User: A phenylalanine sits in a loop at the binding site of my target, a PAS domain S-box protein from an Ignavibacteriales bacterium. My binder is a helical minibinder.

Target: MSHYLHDDVVITEKELLREIVNLKEKIFELEIDRRNQRKIVNQYKSLIPKITKPMFLTDVEGKIIDANKQFIDLLGYSIFDLKRMTIKSITPMNIHENETKILVEELVDLKNITSRWSEFFKINGEKVQVELEITASFDENNNFDGITRIIKNIL

Starting binder: SIIRLFVELWNKYSPEEAVEIVLEEAKRSKNPEDLKQVIFILYVLNQFYNSEELREDIDELEKLLKKIEESS

Co-folded model of the target and the binder:
Amino acid sequence: MSHYLHDDVVITEKELLREIVNLKEKIFELEIDRRNQRKIVNQYKSLIPKITKPMFLTDVEGKIIDANKQFIDLLGYSIFDLKRMTIKSITPMNIHENETKILVEELVDLKNITSRWSEFFKINGEKVQVELEITASFDENNNFDGITRIIKNIL
Amino acid sequence: SIIRLFVELWNKYSPEEAVEIVLEEAKRSKNPEDLKQVIFILYVLNQFYNSEELREDIDELEKLLKKIEESS
Repeated sequence: MSHYLHDDVVITEKELLREIVNLKEKIFELEIDRRNQRKIVNQYKSLIPKITKPMFLTDVEGKIIDANKQFIDLLGYSIFDLKRMTIKSITPMNIHENETKILVEELVDLKNITSRWSEFFKINGEKVQVELEITASFDENNNFDGITRIIKNIL
Repeated sequence: SIIRLFVELWNKYSPEEAVEIVLEEAKRSKNPEDLKQVIFILYVLNQFYNSEELREDIDELEKLLKKIEESS
């Protein structure tokens, strides 16, 4: 007995050892959970480059901030050109009002995904008809942060 | 929700009238979630309209939201 304490405290050494074992067990469980979470994140990250659908991201002002190779190849703009462009500049003017209304109506409540047909200008001036999957992005304070668009189908 | 009110007003009147009404309501209520929803609406509208007036309204609402969240 390494404690020179009253009777209640004699069980404290035994209780301290039990607490150490419990803490080591919890640390082990947390390490397993962290390892599993890292595996899930790594698996998700390895799938992102394999997404074959054309995809692009815009900020809250509609400025294009990123696009994958499939989207670049579809429209023919370079990534540098795209980052100087907006959703407005690639979208025919005659559909702007309908696009806006649907985005407001569907995107805020669902935060997610409307399958809808749209049109974009290619660099050569031709239009491509596309079916979009659209997701609103929000930051950690639940403020609107931008929009992700994935082209599900091309007409 | 204020989004559904906006859509109803747009369908019944015009987007300009819908903006005016929801903007006044959000400023009156000072509810942070209503303010965030109107800011979202104005951002989405302005992606295609590119209006200085909408940009000014967004700036005003963002300042108001920041003040409200700092005092709570």

Expert: That is the target's Phe144, which the binder meets with its third helix. All structures and binding effects here are computed, not measured, and may be mistaken. Changes are always in the binder, and the partners they touch are the target's. Each variant is compared with the reference, the best design so far.

User: Lys36 hydrogen-bonds to the Asn141 backbone. How does K36Y look for binding?

Expert: Very poor: predicted binding deteriorates sharply. Tyrosine only grazes Asn143, and binder Arg4 loses its salt bridge to Asp109. A rigid ring probably cannot reach the backbone as lysine does.

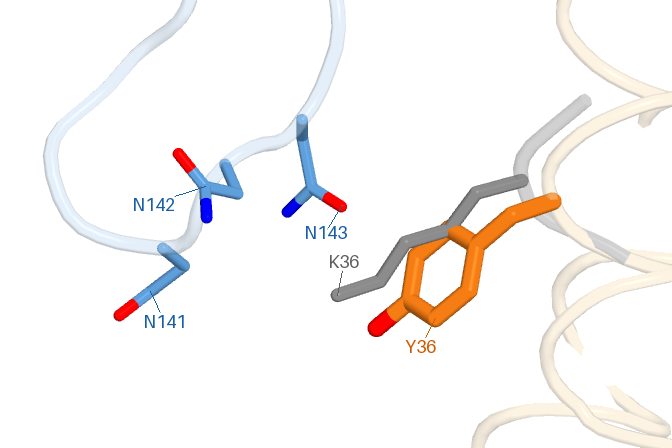
K36Y near target Asn141 and Asn143, with the old side chain gray, the new orange and target residues blue. Each close-up shows one of several predicted models, with close polar atoms joined by dashes; some don't hold up in repeat predictions, and the text doesn't count them.

User: Gln47 hydrogen-bonds to the Val60 backbone and touches Glu61 and Gly62. Does Q47Y cost us anything?

Expert: Yes, much of the predicted binding. Tyrosine cannot be placed reliably, perhaps because the ring is too bulky for this loop.

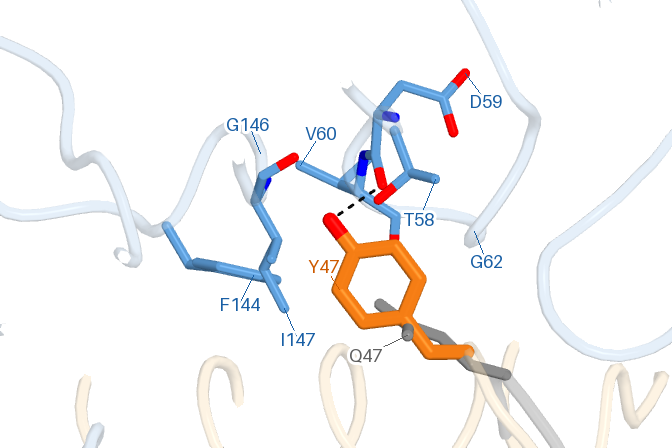
Q47Y beside target Val60 and Gly62.

User: Phe6 rests on Val104, and Tyr43 on Val60 and Phe144. With F6L and Y43W, does the binder hold on differently?

Expert: Yes, its modelled grip loosens. Both keep their partners and tryptophan adds Glu61, but binder Trp10 leaves Thr100 and binder Val44 leaves Val104. The helices may sit less snugly, through either change.

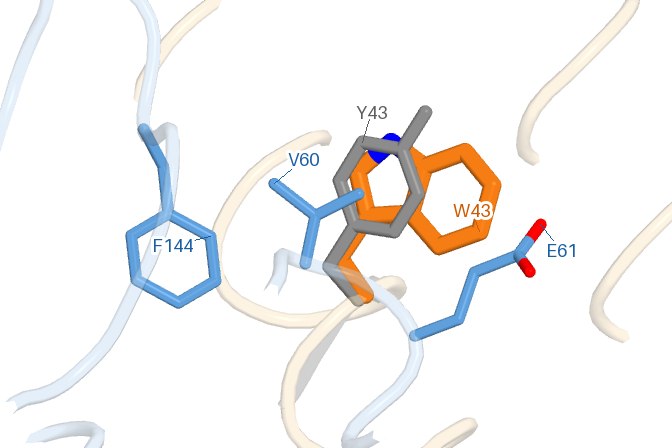
Y43W with target Val60, Glu61 and Phe144.

User: Val44 touches Thr100, Leu103 and Val104. Does V44I make a better or a worse binder?

Expert: A far better one, by prediction, and it becomes the reference. Isoleucine keeps Leu103 and Val104, while binder Phe40 gains Ala136 and Phe138. The extra carbon likely fills this hydrophobic patch better. Binder Arg4 loses its salt bridge here too, so that looks dispensable.

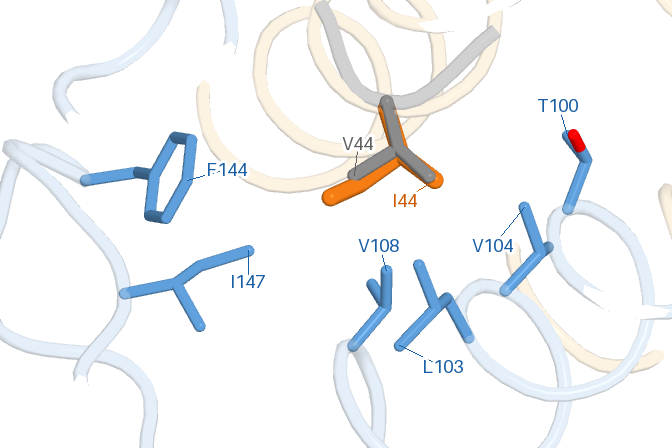
V44I against target Leu103 and Val104.

User: Val7 touches Glu105, and Lys36 bonds to Asn141. Do V7I and K36R strengthen binding?

Expert: No, predicted binding gets weaker. Isoleucine shifts to Lys101 and Val104, while arginine keeps the backbone bond and adds Asn142. These contacts don't explain the decline.

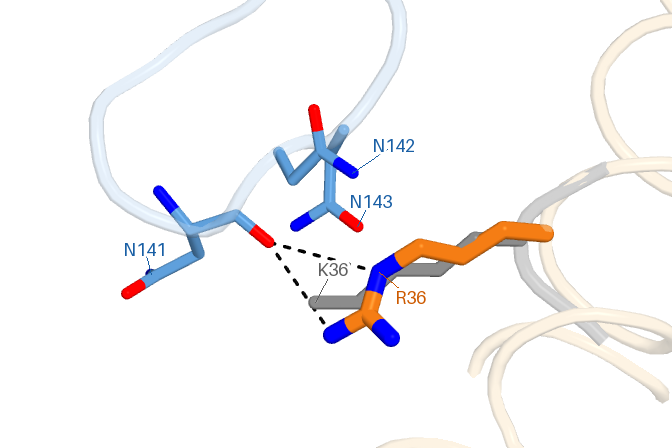
K36R beside target Asn141 and Asn142.

User: Ile3 touches Val108 and Asp109. Phe40 lies against Leu107, Val108, Ala136, Phe138 and Phe144. How do I3V and F40M look?

Expert: Promising: predicted binding improves, and both join V44I in the reference. Valine keeps its partners, and methionine all but Ala136. Binder Gln37 gains a hydrogen bond to Asp109, and binder Arg55 a salt bridge to Glu61. Flexible methionine may settle more easily here, though neither change is tested alone.

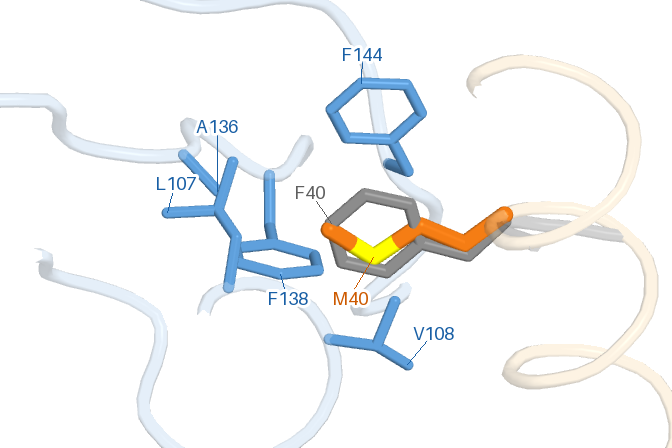
F40M among target Leu107, Val108, Phe138 and Phe144.

User: Gln37 touches Val108 and bonds to Asp109, while Tyr49 grazes Lys88. Is there a cost to Q37K with Y49F?

Expert: No, predicted binding holds, and the reference stands. Lysine forms a salt bridge with Asp109, and phenylalanine meets Thr100. Trading one polar link for another probably gains little.

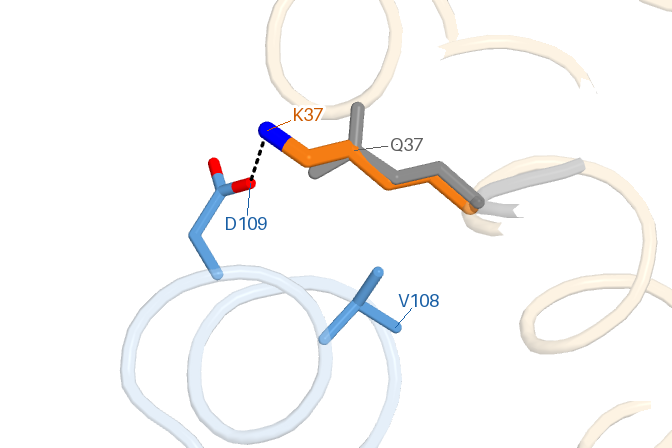
Q37K with target Val108 and Asp109.

User: Phe48 touches Ile87, Lys88, Thr91, His96 and Thr100, and its backbone bonds to Lys88. Does F48Y alter the hold?

Expert: Not really, in the model. Tyrosine keeps everything except Thr91, suggesting that the ring does the work and the hydroxyl is tolerated.

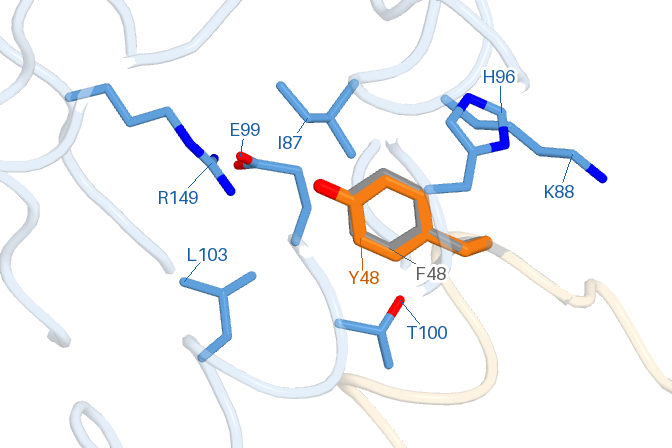
F48Y among target Ile87, Lys88 and His96.

User: Take Phe48 in that same niche and Tyr49, just brushing Lys88. Is F48Y with Y49F better or worse?

Expert: Neither; predicted binding is comparable. Tyr48 trades Thr91 and side-chain packing on Lys88 for Glu99, and Phe49 reaches Thr100. Moving a hydroxyl between these rings seems to matter little.

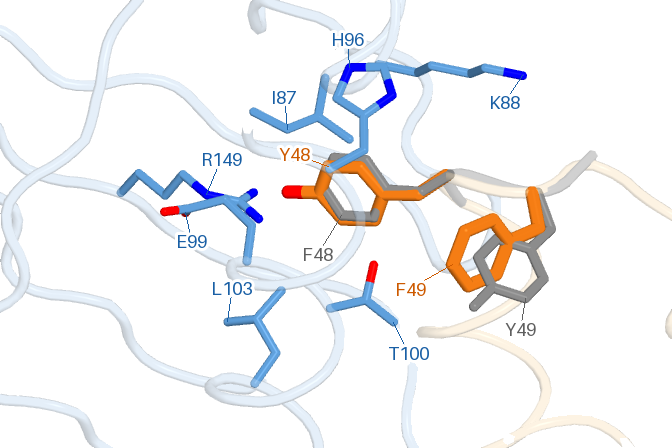
F48Y and Y49F near target His96, Glu99 and Thr100.

User: Asn11 hydrogen-bonds to Lys101, and Gln47 to the Val60 backbone. Do N11Q and Q47V strengthen the hold?

Expert: No, it is expected to stay roughly level. Gln11 finds no stable partner, and valine touches only Glu61 and Gly62. Neither hydrogen bond appears essential.

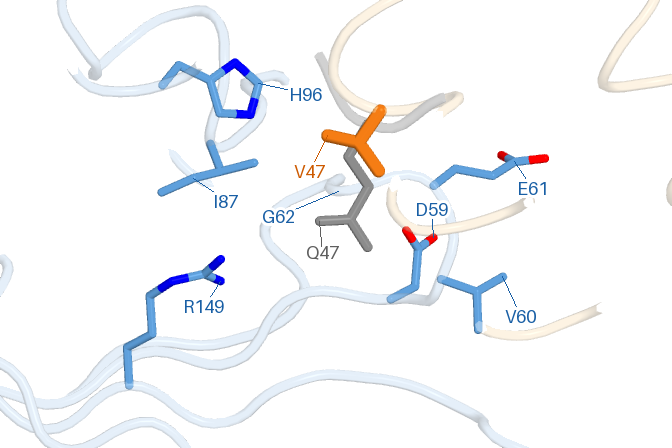
Q47V beside target Glu61 and Gly62.

User: Gln37 meets Val108 and Asp109, and Leu45 skims Thr100. How do Q37R and L45I look?

Expert: Unremarkable, with predicted binding unchanged. Arginine forms a salt bridge with Asp109, and isoleucine rests on Thr100. As with lysine, the charge seems to offer no advantage, perhaps because water competes for it.

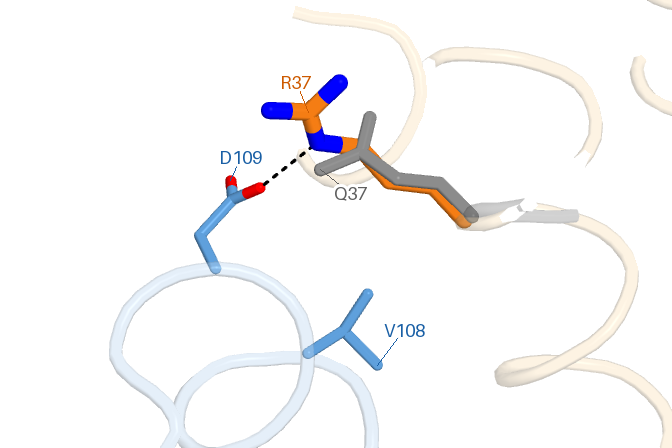
Q37R with target Val108 and Asp109.

User: Gln47 lies along Val60, Glu61 and Gly62. Does Q47H cost any binding?

Expert: Yes, the predicted loss is large. Like tyrosine, histidine has no dependable placement, suggesting that even a small ring fits badly.

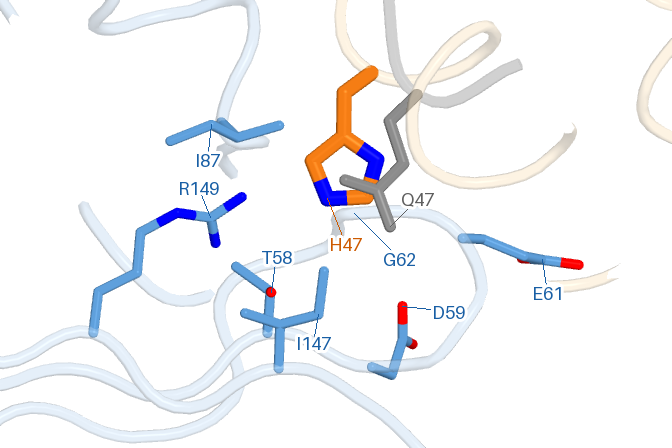
Q47H near target Glu61 and Gly62.

User: With N11D replacing the asparagine that bonds to Lys101, is the hold any different?

Expert: It is modelled as much the same. Aspartate makes a salt bridge with Lys101, while binder Arg55 loses its own with Glu61. These charge pairs may contribute little, or cancel out.

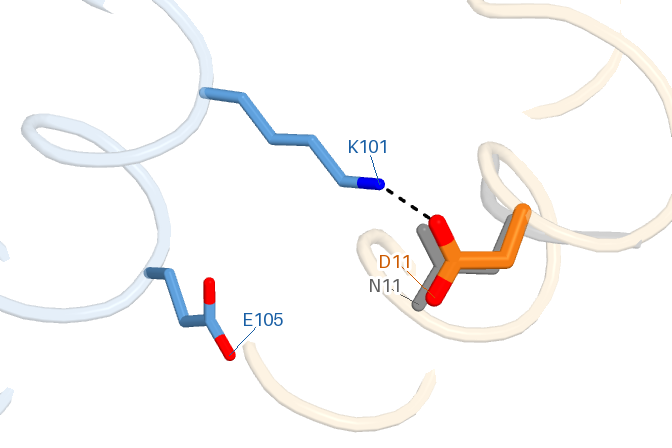
N11D near target Lys101 and Glu105.

User: Gln47 bonds to Val60, and Phe48 nestles among Ile87, Lys88, Thr91, His96 and Thr100. Do Q47N and F48P make a better or worse binder?

Expert: Far worse, by prediction. Asparagine bonds to the backbones of Val60 and Glu61. Proline keeps the Lys88 backbone bond but packs against only His96. Losing the ring and straining the helix are plausible causes, though asparagine's share is unknown.

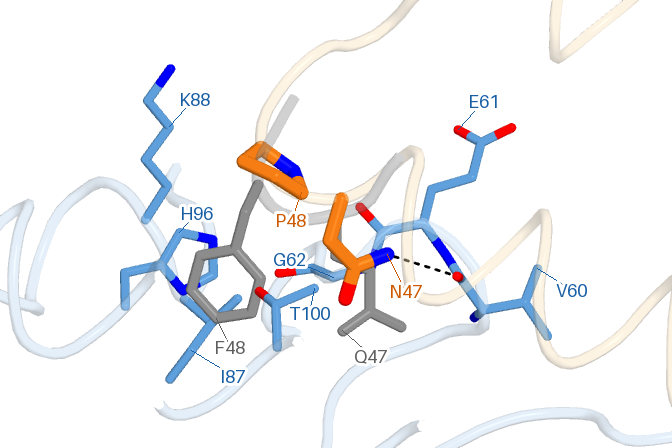
Q47N and F48P with target Val60, Glu61, Lys88 and His96.

User: Val7 touches Glu105, and Gln47 the Val60 loop. Do V7N and Q47I strengthen binding?

Expert: No, predicted binding stays about where it was. Asparagine still touches Glu105. Isoleucine gives up Val60 but keeps Glu61 and Gly62, so this spot apparently accepts a branched aliphatic side chain.

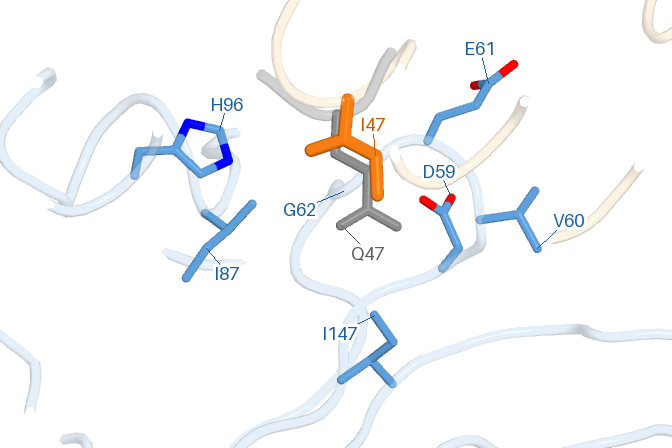
Q47I beside target Glu61 and Gly62.

User: Ile44 presses on Leu103 and Val104, and Leu65 grazes Asn143. How do I44A and L65Y look?

Expert: Poor: predicted binding deteriorates. Alanine keeps both partners, tyrosine has no lasting contact, and binder Lys36 loses its bond to Asn141. Alanine probably underfills the patch, although L65Y may contribute.

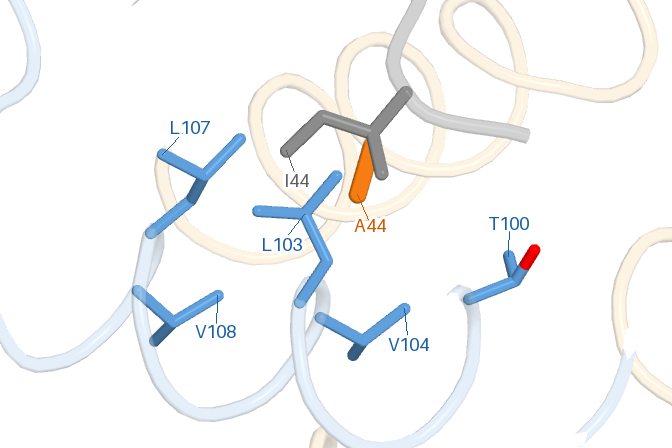
I44A facing target Leu103 and Val104.

User: Gln37 bonds to Asp109, and Phe48 sits by Ile87 and His96. Do Q37K and F48Y together cost anything?

Expert: No, binding is expected to hold. The lysine salt bridge returns, and tyrosine again misses Thr91. Both seem to be roughly equivalent replacements.

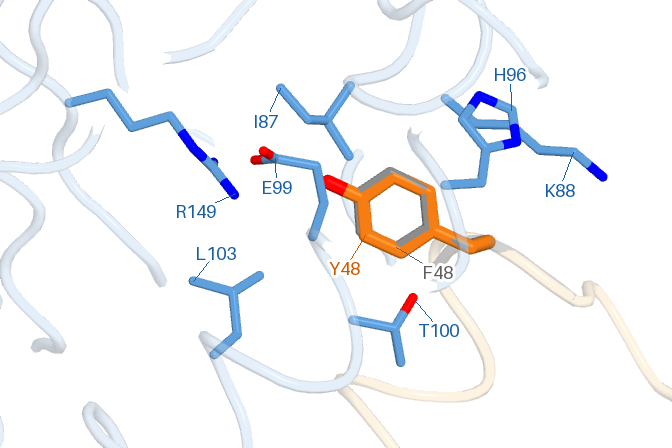
F48Y near target Ile87, His96 and Thr100.

User: Which design is best overall?

Expert: The reference carrying I3V, F40M and V44I, predicted to bind far better than the start.

Final binder: SIVRLFVELWNKYSPEEAVEIVLEEAKRSKNPEDLKQVIMILYILNQFYNSEELREDIDELEKLLKKIEESS

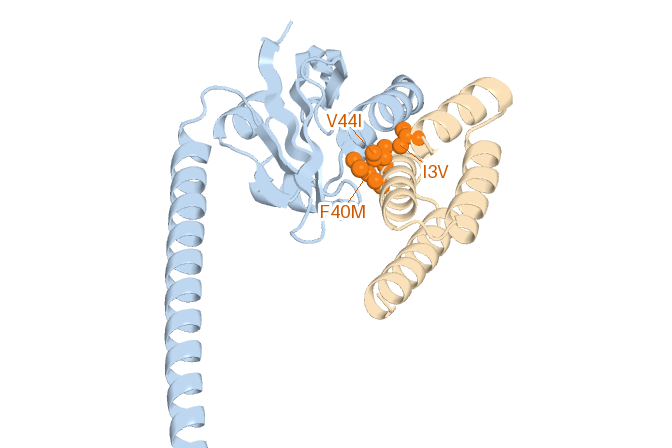
The final complex, target pale blue and binder pale orange, with side chains that differ from the start as orange spheres.

User: What does this target want from a binder?

Expert: The predictions favor close hydrophobic packing on the target's Leu103, Val104, Leu107, Val108 and Phe144. On the binder, isoleucine at 44 is the clearest gain, and methionine at 40 helps when paired with valine at 3. They support phenylalanine or tyrosine at 48, lysine at 36 reaching the target's Asn141 backbone, and glutamine, valine or isoleucine at 47. New salt bridges from 11 or 37 bring no evident benefit.

They argue against rings at 47 and tyrosine at 36. Alanine at 44, proline at 48 and tryptophan at 43 are also suspect, though each appears only alongside another change.